Side-chain swaps in a minibinder against a Brachyspira FabA/FabZ dehydratase

The target is the FabA/FabZ beta-hydroxyacyl-acyl carrier protein dehydratase from Brachyspira.

Target sequence: MENKYKLNIPHKGKMLLIEGISDINFDNKEILSFANINKDNIFYDISEPEGIESYIFTEYAAQTAAAYNGALSNNEDNKRIGFILNIKKVNCYINKIKSDNRVYIFVKETFNDKKIAYYDGEAIFYNDDINTLDEYKKIVNDDNKIMDCSIMVMESSADVFN

Starting minibinder sequence: DAVKIVIKVLENAIKIAEKSPKDNKSNIKILKKQLEAVKENGDEPLVLSFFYFDKDGKLRRTQIAYSSDGKVAIGTFIVEDN

All structures and binding effects described here are inferred by computation, and none has been measured.

What impact does A73K, in the binder's third strand, have on binding strength? Predicted binding is essentially unaffected. Ala73 rests against the target's Phe83 and Phe161, and lysine touches the same rings. Its hydrocarbon stem can probably stand in for the methyl group, while its charge finds no partner. The starting design remains the template, meaning the best design so far, on which each mutant is built.

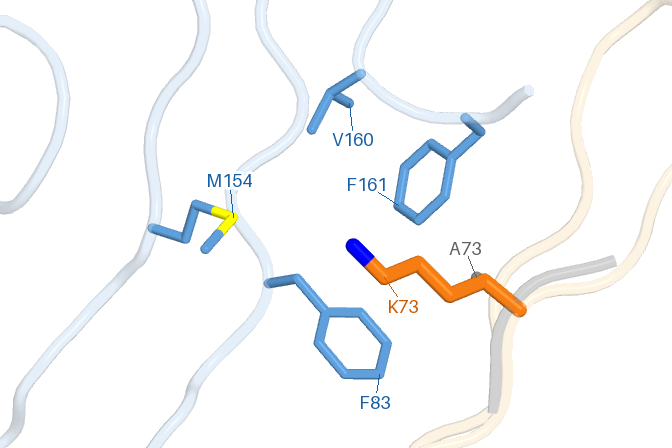
A73K beside target Phe83, Met154, Val160 and Phe161, with the old side chain gray, the new one orange and target residues blue. Here and below, any dashes link polar atoms that lie close in one sampled model; some don't hold up in repeat predictions, and the text doesn't count them.

Would V79I, farther along that strand, help or hurt the interaction? It is predicted to help. The binder's Val79 lies against the target's Ile87 and Val90, and isoleucine keeps those partners. Its extra carbon may fill this hydrophobic patch more snugly, enough to outweigh a contact lost between binder Ala73 and target Phe161. This mutant becomes the template.

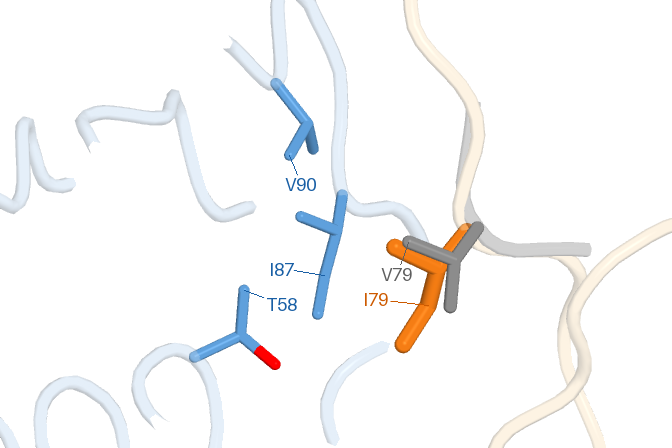
V79I with target Thr58, Ile87 and Val90.

How does the S26L mutant, altered in the second helix, bind compared with the template? It is predicted to bind far more weakly. The binder's Ser26 hydrogen-bonds to target Asp45, whereas leucine touches the aspartate but has no hydroxyl to offer. Binder Asn27 also loses its hydrogen bond to target Tyr55, and binder Ile79 its contact with target Ile87. A greasy group beside a carboxylate seems a poor trade, and serine stays.

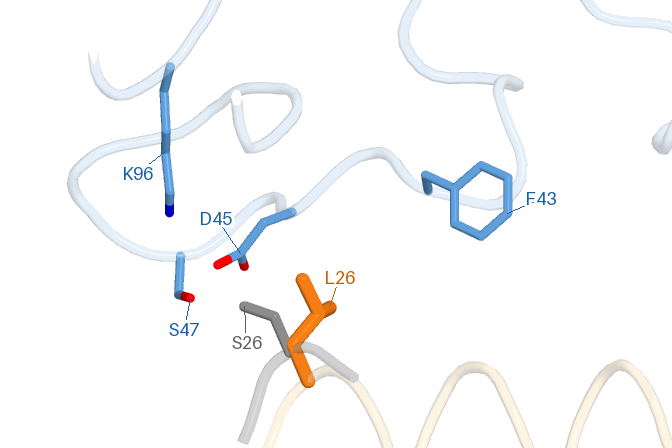
S26L with target Phe43, Asp45, Ser47 and Lys96.

What is the net effect of D81L, in the loop at the binder's end? The prediction shows little net change. Asp81 only grazes target Val90, while leucine settles against it. Neighboring binder Glu80 gains a backbone hydrogen bond with target Ile87 and a contact with target Lys88. The added contacts do not explain the flat result, and the swap is not kept.

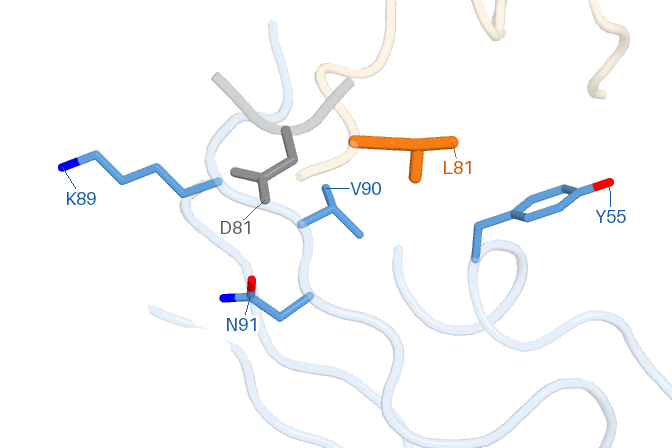
D81L with target Tyr55, Lys89, Val90 and Asn91.

If L59R, in the second strand, were the only difference from the template, would binding remain the same? No, it would be expected to decrease. Leucine and arginine both touch target Tyr55, but in the mutant the binder's Phe53 loses its contact with that ring. A long, charged side chain may unsettle the nonpolar cluster around the tyrosine. New hydrogen bonds from binder Lys33 to the target backbone apparently do not compensate, so Leu59 is retained.

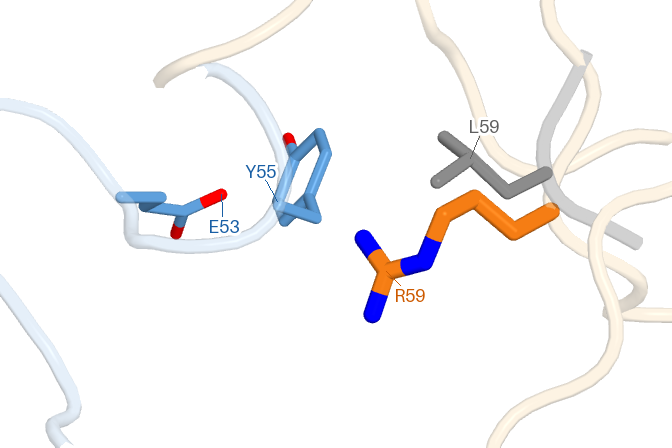
L59R with target Glu53 and Tyr55.

What does I78H, in the third strand, do to binding strength? Computed binding strength falls sharply. The binder's Ile78 only brushes target Ile87, and histidine is just as marginal against target Asn86 and Ile87, so the contacts do not account for the loss. One possibility is that isoleucine, a beta-branched residue well suited to strands, supports the binder's own fold. The template is unchanged.

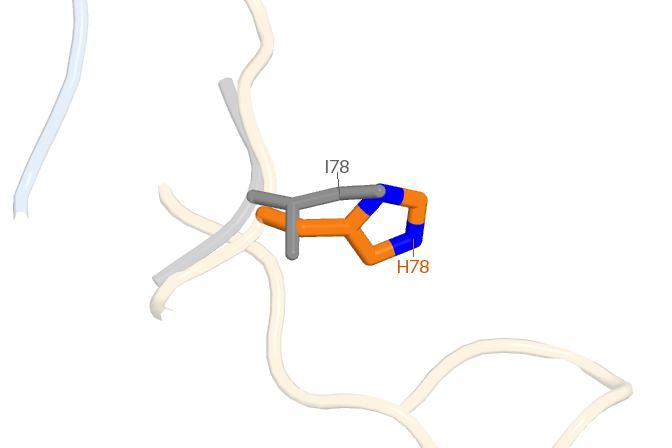
I78H, with no target residue near enough to be drawn.

Would I79A help or hurt the interaction? In the model it hurts badly. The binder's Ile79 spans target Ile87 and Val90, but alanine reaches only Ile87, and contacts gained elsewhere do not rescue it. Alanine, valine and isoleucine thus rank in order of size here, suggesting that this patch rewards being filled with hydrocarbon. Ile79 is kept.

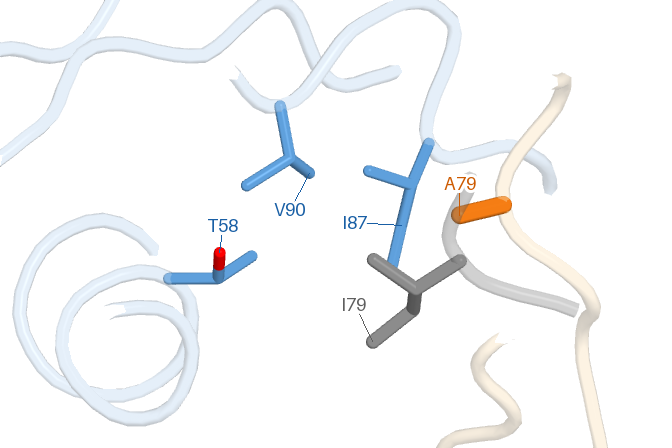
I79A with target Thr58, Ile87 and Val90.

How does the I30L mutant, changed in the second helix, compare with the template? It is expected to bind more weakly. Both side chains lean on target Phe43, and the mutant even adds contacts from binder Ala65 and Ala73 to target Ile81 and Ile84, respectively. The contacts leave the loss unexplained, though leucine branches farther from the backbone and may fit less comfortably beside the ring. The swap is dropped.

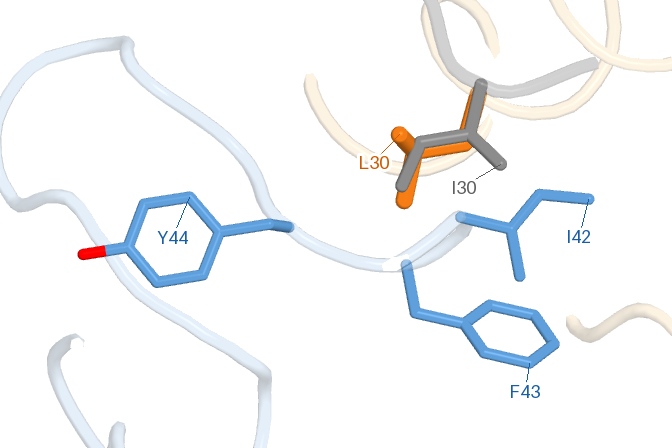
I30L with target Ile42, Phe43 and Tyr44.

What is the net effect of Q63F, in the second strand? It gives a large net loss in predicted binding. The binder's Gln63 lies against target Phe83 while hydrogen-bonding to the backbone of target Gly82 and Ile84. Phenylalanine keeps the ring contact but cannot make those bonds, and it may cover polar backbone groups without satisfying them. Glutamine stays.

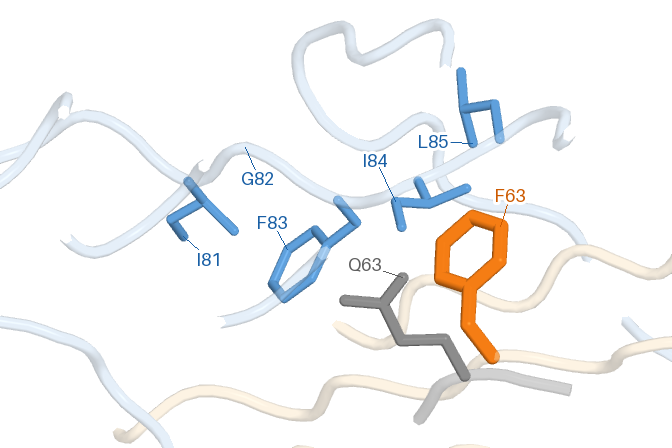
Q63F with the target stretch from Ile81 to Leu85.

If S26Y were the only change to the template, would binding stay the same? No, modelled binding decreases. Tyrosine touches target Phe43 as well as Asp45, but the hydrogen bond that serine made to Asp45 is gone. Its hydroxyl presumably sits too far out to take over. Leucine lost that bond too, and tyrosine's extra aromatic contact may be why it suffers less. The binder keeps Ser26.

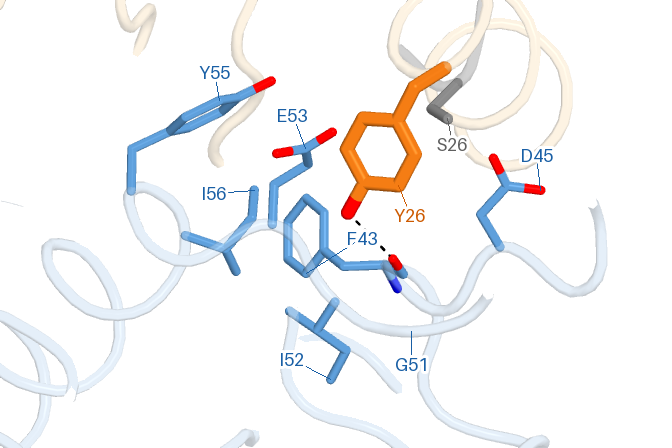
S26Y with nearby target residues including Phe43, Asp45, Glu53 and Tyr55.

What impact does F77T, in the third strand, have on binding strength? Predicted binding strength increases. The binder's Phe77 presses against target Ile84 and Leu85, whereas threonine hydrogen-bonds to the Leu85 backbone and touches target Asn86. A small, strand-favoring side chain with a hydroxyl may suit this target strand better than a bulky ring. Farther away, binder Ser26 gains a hydrogen bond to target Lys96, and binder Lys33 to the backbone of target Ile42. The template now carries V79I and F77T.

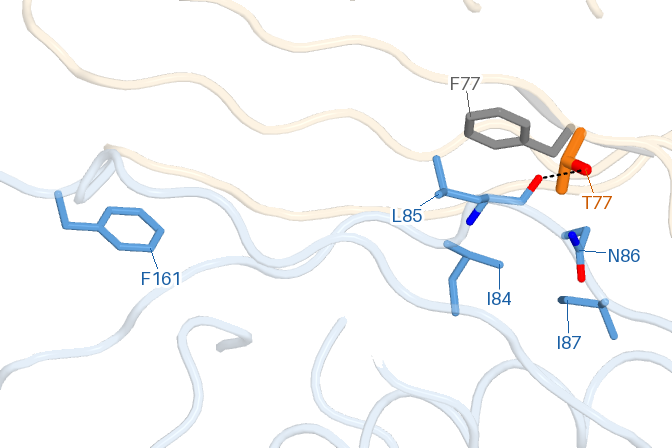
F77T with target Ile84, Leu85, Asn86, Ile87 and Phe161.

Would Q63S help or hurt? It is predicted to hurt. In this template, binder Gln63 hydrogen-bonds to the backbone of target Gly82 and touches target Phe83. Serine makes no lasting contact with the target, and binder Ala73 also slips off Phe83. Taken with the phenylalanine mutant, this suggests that the position needs both reach and a polar tip. Gln63 is retained.

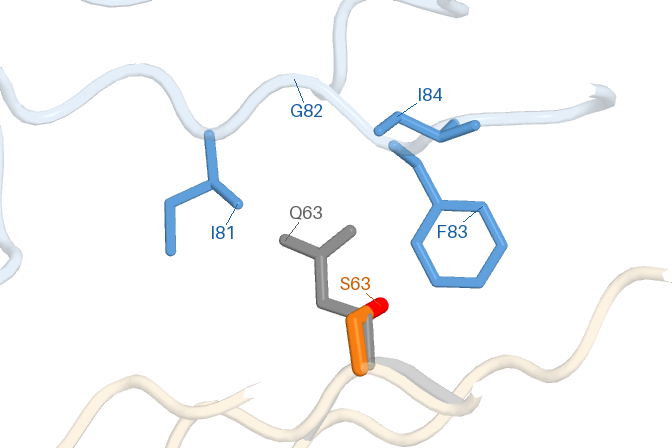
Q63S with target Ile81, Gly82, Phe83 and Ile84.

How does the K33Y mutant, altered in the second helix, bind relative to the template? Its computed binding is weaker. The binder's Lys33 runs along target Ile42 and hydrogen-bonds to the backbone of target Ile42 and Tyr44. Tyrosine touches target Ile42 and Lys14 but forms neither bond, and hydrogen bonds to target Lys12 and Lys96 disappear elsewhere. Lysine's flexible chain probably presents its amine to backbone carbonyls in a way a rigid ring cannot copy, and lysine stays.

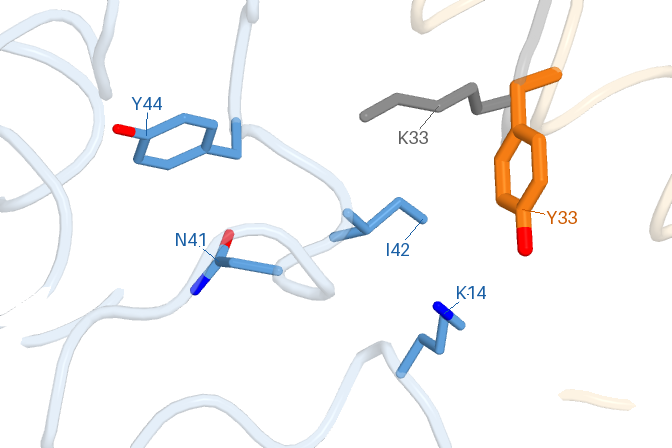
K33Y with target Lys14, Asn41, Ile42 and Tyr44.

What is the net effect of F53L, in the first strand? The prediction is a large net loss in binding. The binder's Phe53 sits against target Tyr55, while leucine holds no stable contact with the target. Hydrogen bonds to target Lys12 and Lys96 are lost here too. Hydrophobicity alone seems insufficient without the ring's reach and flat face, a reading consistent with L59R, which broke the same contact. Phe53 is kept.

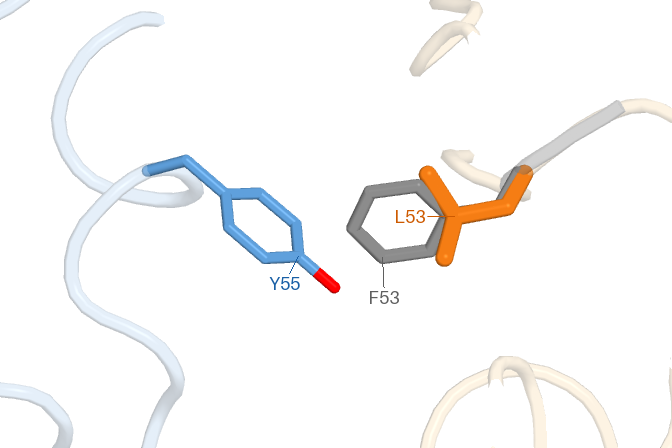
F53L with target Tyr55.

If I30A were the only difference from the template, would binding remain the same? No, it is predicted to increase. Alanine still touches target Phe43, and its neighbors gain contacts: binder Asn27 with target Tyr55, binder Lys29 with target Asp45, and binder Gln34 with target Met15. The gain comes even though binder Lys33 and Gln63 lose their hydrogen bonds to the backbone of target Ile42 and Gly82. A methyl group may let the helix settle closer than isoleucine or leucine allows. This swap is carried forward.

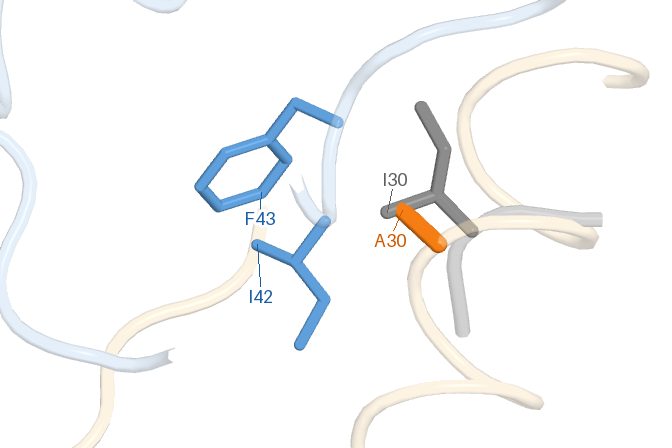
I30A with target Ile42 and Phe43.

The best design overall combines I30A, F77T and V79I. It is predicted to bind far better than the starting design, and its interface is modelled with confidence.

Final minibinder sequence: DAVKIVIKVLENAIKIAEKSPKDNKSNIKALKKQLEAVKENGDEPLVLSFFYFDKDGKLRRTQIAYSSDGKVAIGTTIIEDN

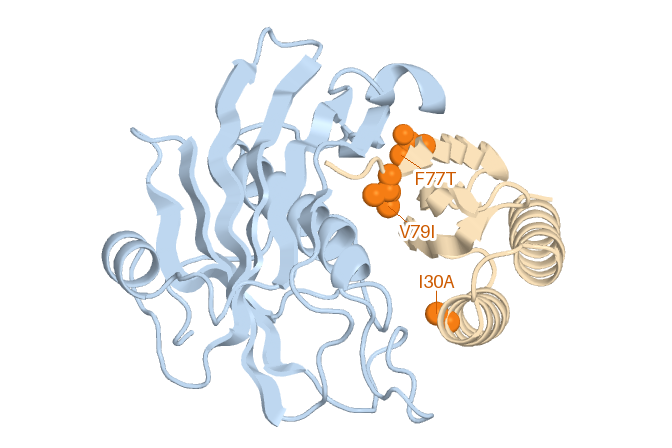
The final complex, with the target pale blue, the binder pale orange and the side chains that differ from the start shown as orange spheres.

So what does this target want from a binder? Along the target's stretch from Phe83 to Asn91, the predictions favor a mixture of polar and hydrophobic partners. On the binder, that means glutamine's long, polar side chain at 63, threonine at 77 to bond with the target backbone, and isoleucine at 79 to cover target Ile87 and Val90. Binder Glu80 and Asn82 extend this contact through backbone hydrogen bonds. Around target Tyr55, the favored arrangement is an aromatic ring at binder position 53 and a nonpolar leucine at 59. Binder Phe51 joins that cluster, and binder Ser49 and Arg61 engage target Glu59, although these residues were not varied.

On the binder's second helix, the predictions favor a small hydrogen-bond donor at 26 for target Asp45, a small alanine at 30 against target Phe43, and a flexible lysine at 33 to reach the target backbone. Binder positions 73 and 81 tolerate the swaps tried without benefiting from them. The predictions argue against bulky side chains at 26 and 30, aromatic rings in place of the polar groups at 33 and 63, arginine at 59, histidine at 78, and shorter side chains at 53, 63 and 79.